Biochemist: The target is small ribosomal subunit protein bS6, from the FCB group: MSRHYELTLIVDSQSGDEAVSQVVEKYESFLNDNGADPVVADRRGVRKLAYEIKKQVQADYTYFQFTGESPMVQEMDRQLRLDQSVLRHLFIKMDQAPIVPNEEPETDSENGDELSGEEQSDSSEESKE

The starting nanobody, numbered sequentially along its chain, is: DVQLVESGGGLVQPGGSLRLSCAASGDFESINRMGWYRQAPGKQRELVATITSGGIIRYADSVKGRFTISRDNAKNTVYLQMNSLRPEDTAVYYCNAFVRRRSGIYVNYWGQGTLVTVSS

How does it sit?

Structural biologist: Binder Y106 and N108 in CDR3 pair backbone to backbone with the target strand through V39, A41 and R43. Binder R101 forms salt bridges with target helix residues E25 and E28. From the framework, D1 reaches target S21 and R43, and W110 meets D42 and R44. All structures and binding effects here are computed, and none has been tested experimentally.

Biochemist: Is the I57L design, changed in CDR2, predicted to lose affinity?

Structural biologist: No, predicted affinity is preserved. The modeled pose differs, but neither side chain keeps a steady target contact. I57 stays.

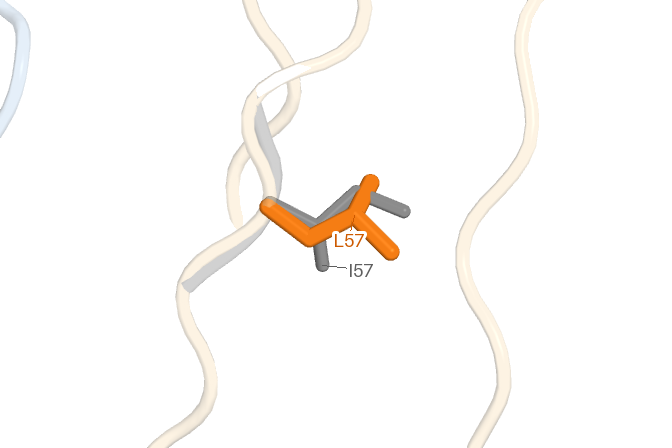
I57L, with no target residue near enough to draw; close-ups show old side chains gray, new ones orange and target residues blue. Each close-up shows one of several predicted models, with close polar atoms joined by dashes; only those that persist from model to model count as bonds in the text.

Biochemist: Would you predict weaker binding with R33K in CDR1 plus I56R in CDR2?

Structural biologist: No, I would predict better binding. Position 33 trades a salt bridge with target E104 for a glancing contact with N102. Position 56, which only grazed target E106, now forms a salt bridge with it. Arginine suits that acidic loop, but these mutations come together, so neither can claim the gain. Both enter the current lead.

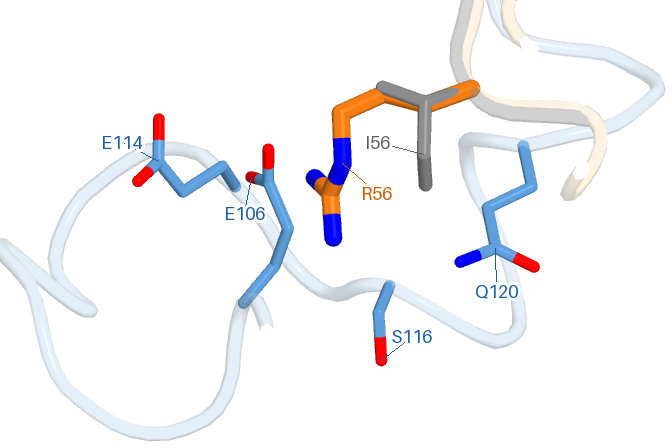
I56R with target E106, E114, S116 and Q120.

Biochemist: Should I expect N32Y in CDR1 to leave binding intact, or change it?

Structural biologist: Change it, for the better, by prediction. The asparagine only brushed target N102, whereas tyrosine rests against target P101, and aromatic rings stack well on proline. Binder Y106 also settles onto P101, and binder S103 gains a backbone hydrogen bond to the target's N32. Y32 is carried forward.

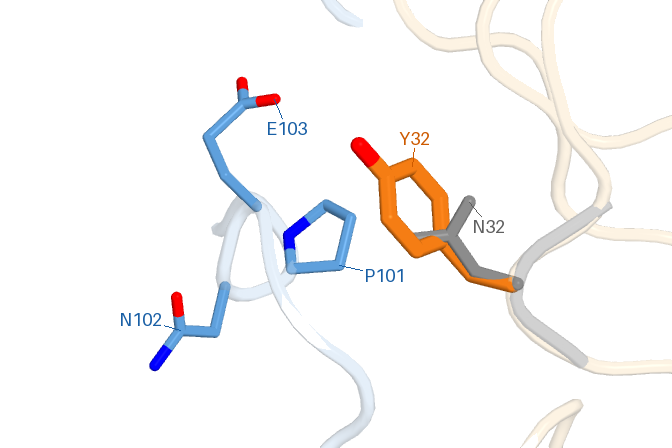
N32Y with target P101, N102 and E103.

Biochemist: Does combining G55A in CDR2 with F98Y in CDR3 cost affinity in the model?

Structural biologist: Yes, predicted affinity falls. Position 55 has no steady contact either way. Position 98 keeps target P101 but leaves V40. Binder Y106 loses V40 too, along with its backbone bond to V39, although binder S103 gains a hydrogen bond to E28. Frayed strand pairing may be responsible, but I cannot say which mutation causes it. Neither is kept.

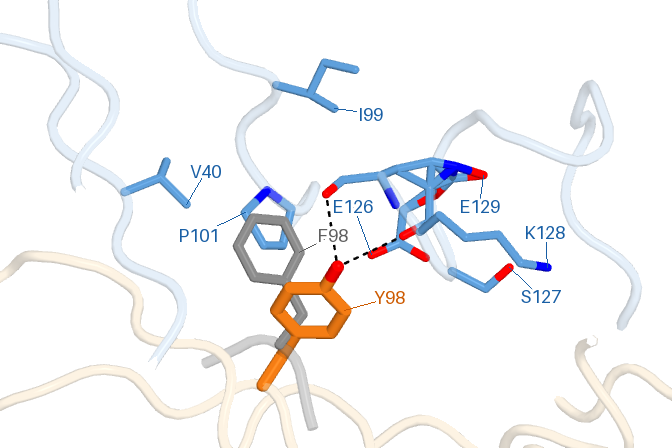
F98Y with target residues including V40, I99 and P101.

Biochemist: Would you expect G104N in CDR3 to bind less well than the current lead?

Structural biologist: No, stronger binding is predicted. Glycine made no lasting contact. Asparagine lies against target D37, hydrogen-bonds to it, and pairs its backbone with V39. Binder I105 gains packing on target N32 and D1 on E25, while S103 loses its bond to N32. The extended strand pairing plausibly helps, and N104 joins the current lead.

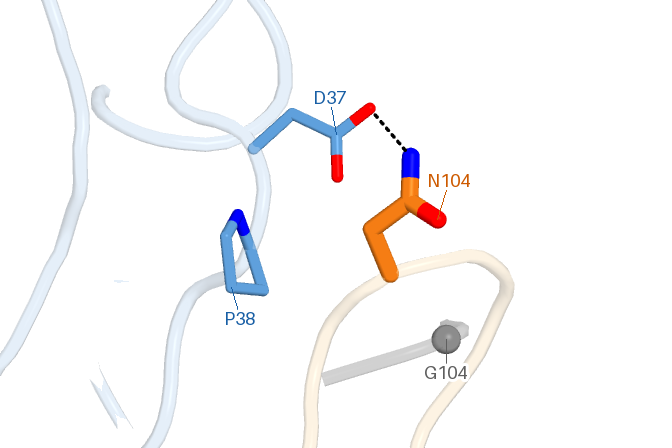
G104N with target D37 and P38.

Biochemist: Should I expect R101I, also in CDR3, to change binding?

Structural biologist: Yes, and the prediction is much worse. Arginine bridged target E25 and E28, while isoleucine holds no steady contact. A short hydrocarbon side chain offers those carboxylates neither charge nor hydrogen bonds, which likely explains the drop. R101 stays.

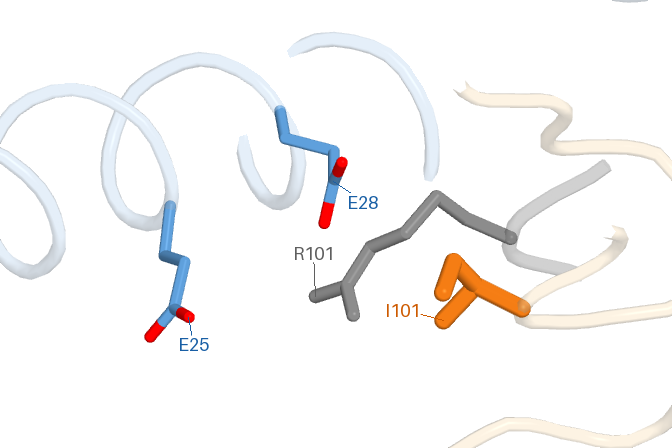
R101I with target E25 and E28.

Biochemist: Does the N104D design lose predicted affinity?

Structural biologist: Yes, it is predicted to. Aspartate retains the backbone bond to target V39 and the packing on D37, but the hydrogen bond to D37 gives way to neighboring negative charges. With the shape nearly unchanged, repulsion and the missing donor are the likely causes. We keep N104.

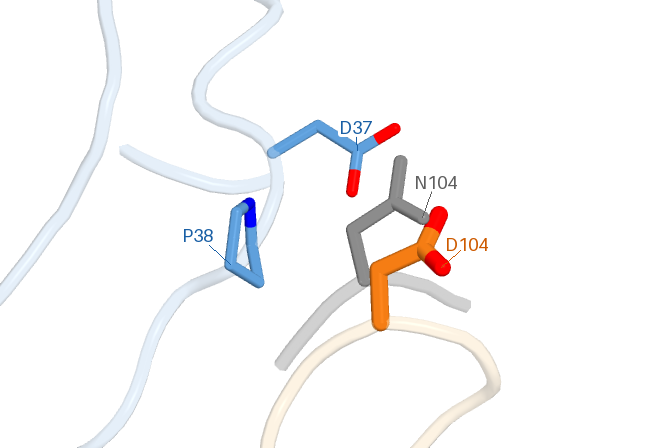
N104D with target D37 and P38.

Biochemist: Would you predict weaker binding from Y109R, at the end of CDR3?

Structural biologist: Yes, far weaker binding is predicted. Tyrosine lay against target R43, and arginine finds no steady partner. Binder D1 also loses its contacts with target S21 and its backbone bond to E25, though N104 gains a bond to the A36 backbone. An aromatic face suits a guanidinium group, whereas another positive charge may be repelled. Y109 remains.

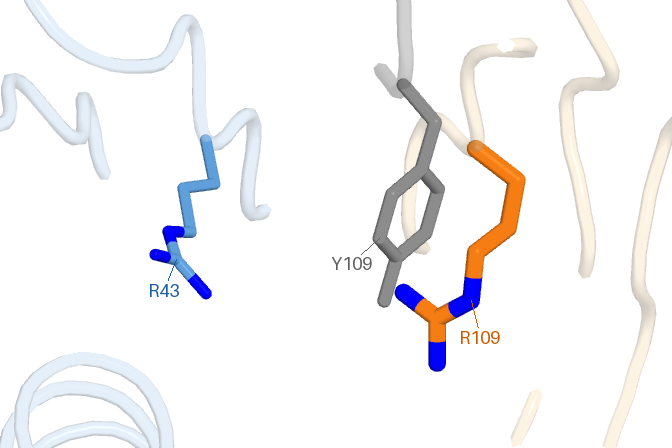
Y109R with target R43.

Biochemist: Should I expect G54S in CDR2 to leave binding intact?

Structural biologist: Yes, essentially intact in the model. Glycine had no steady contact, and serine merely skims target E103 and E104, apparently too lightly to matter. The current lead stands.

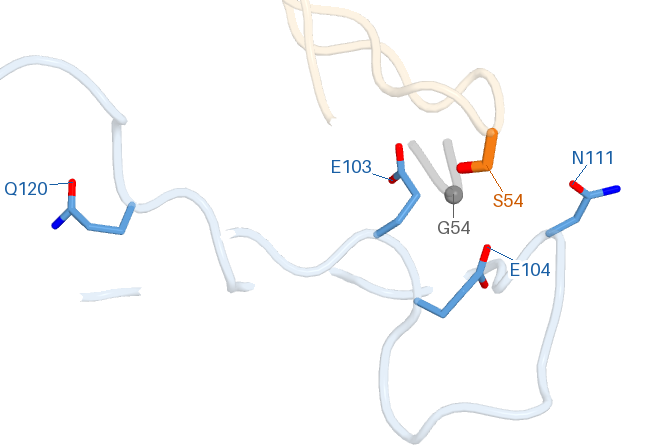
G54S with target E103, E104, N111 and Q120.

Biochemist: Does N108Y, in the paired stretch of CDR3, reduce the modeled affinity?

Structural biologist: No, computed affinity holds. The backbone bonds to target A41 and R43 survive, as does packing on D42, and the ring adds V40. Binder R58 and R100 gain salt bridges to target D113 and E103, respectively, but F98 leaves V40 and Y106 leaves P101. These changes may cancel, and N108 stays.

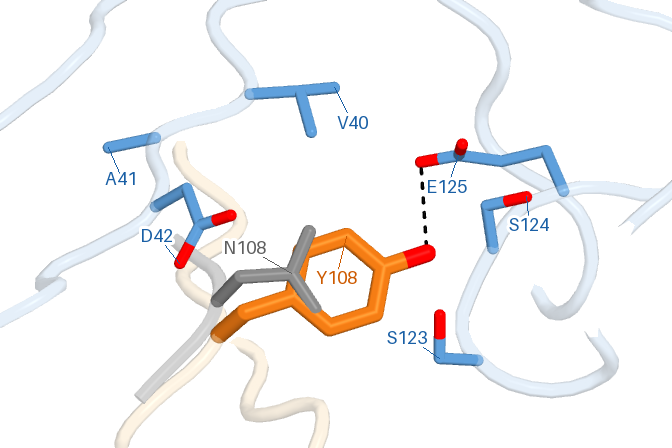
N108Y with target residues including V40, A41 and D42.

Biochemist: Would you expect poorer binding with F98I and Y106H together in CDR3?

Structural biologist: No, comparable binding is expected. Both positions lose target V40 but keep P101. H106 also retains V100 and the backbone bonds to V39 and A41, and binder N108 gains a hydrogen bond to D42. Packing on V40 thus looks dispensable while the strand pairing holds. Neither mutation is adopted.

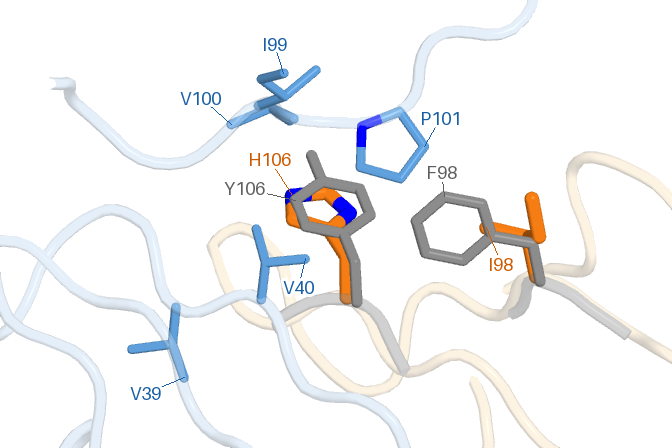
Y106H and F98I with target V39, V40, I99, V100 and P101.

Biochemist: Should I expect G54L to change binding?

Structural biologist: No, I expect it to stay about level. Where glycine had no firm contact, leucine just grazes target E103. As with serine, there seems little here to grip, so G54 remains.

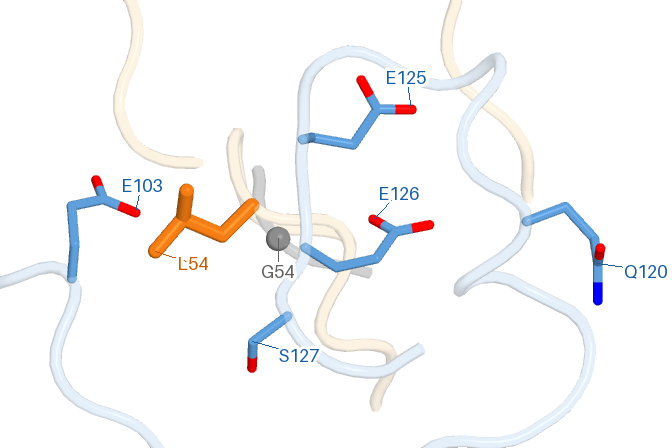
G54L with target residues including E103 and Q120.

Biochemist: Is the I57D design expected to give up affinity?

Structural biologist: No, predicted affinity is about the same. Aspartate, like isoleucine, has no steady target contact, which probably lets this acidic target tolerate the added negative charge. The current lead is unchanged.

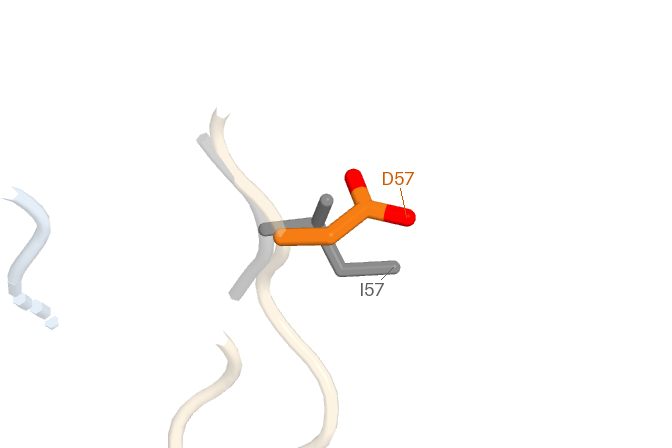
I57D, with no target residue near enough to draw.

Biochemist: Would you expect R101Y to bind less well than the current lead?

Structural biologist: Yes, it is predicted to bind far more weakly. Arginine paired with target E25 and E28, but the tyrosine design cannot be placed reliably, so I cannot describe its contacts. Together with isoleucine, it suggests that positive charge matters here and bulk is no substitute. R101 is retained.

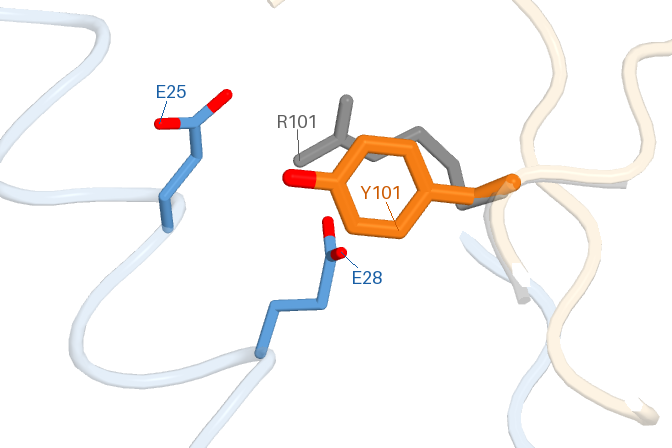
R101Y, laid onto the current lead's pose, with target E25 and E28.

Biochemist: Should I expect the reversion R56I to leave binding intact, or change it?

Structural biologist: Leave it intact, according to the model. Isoleucine gives up arginine's salt bridge with target E106 and its packing on E106 and Q120. Binder N104 also swaps packing on D37 for a hydrogen bond to the A36 backbone. R56 stays, but its salt bridge looks unnecessary in this background.

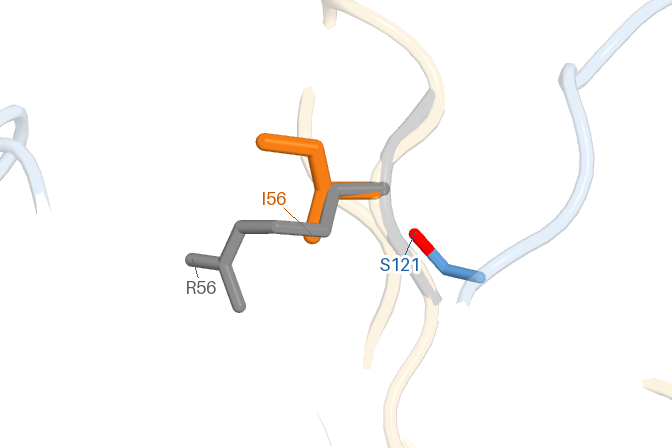
R56I with target S121.

Biochemist: Which design comes out best overall?

Structural biologist: The one carrying N32Y, R33K, I56R and G104N. Its interface is modeled with confidence, and it is predicted to bind far better than the start: DVQLVESGGGLVQPGGSLRLSCAASGDFESIYKMGWYRQAPGKQRELVATITSGGRIRYADSVKGRFTISRDNAKNTVYLQMNSLRPEDTAVYYCNAFVRRRSNIYVNYWGQGTLVTVSS

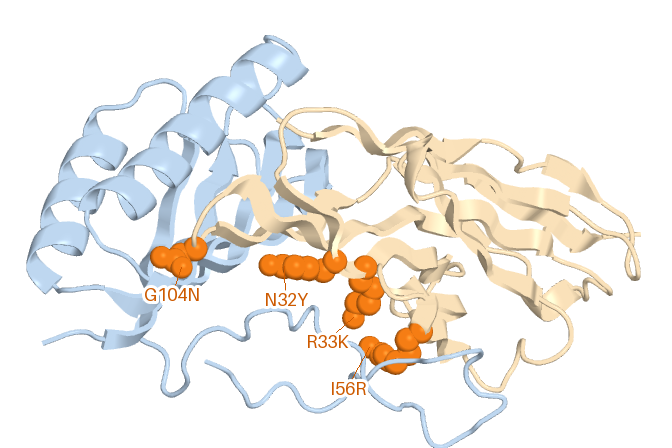
The final complex, with the target pale blue, the binder pale orange and side chains that differ from the start as orange spheres.

Biochemist: So what does this target want from a binder?

Structural biologist: The predictions favor a CDR3 whose backbone at 104, 106 and 108 pairs with target V39, A41 and R43. They favor arginine at binder 101 facing E25 and E28, a neutral hydrogen-bond donor at 104 beside D37, and aromatic rings at 109 against R43 and at 32 against target P101. Binder 54, 56 and 57 appear permissive, and 108 accepts tyrosine with its backbone bonds intact. The predictions argue against removing the positive charge at 101, putting an acid beside target D37 or a base beside R43, and loosening the strand pairing.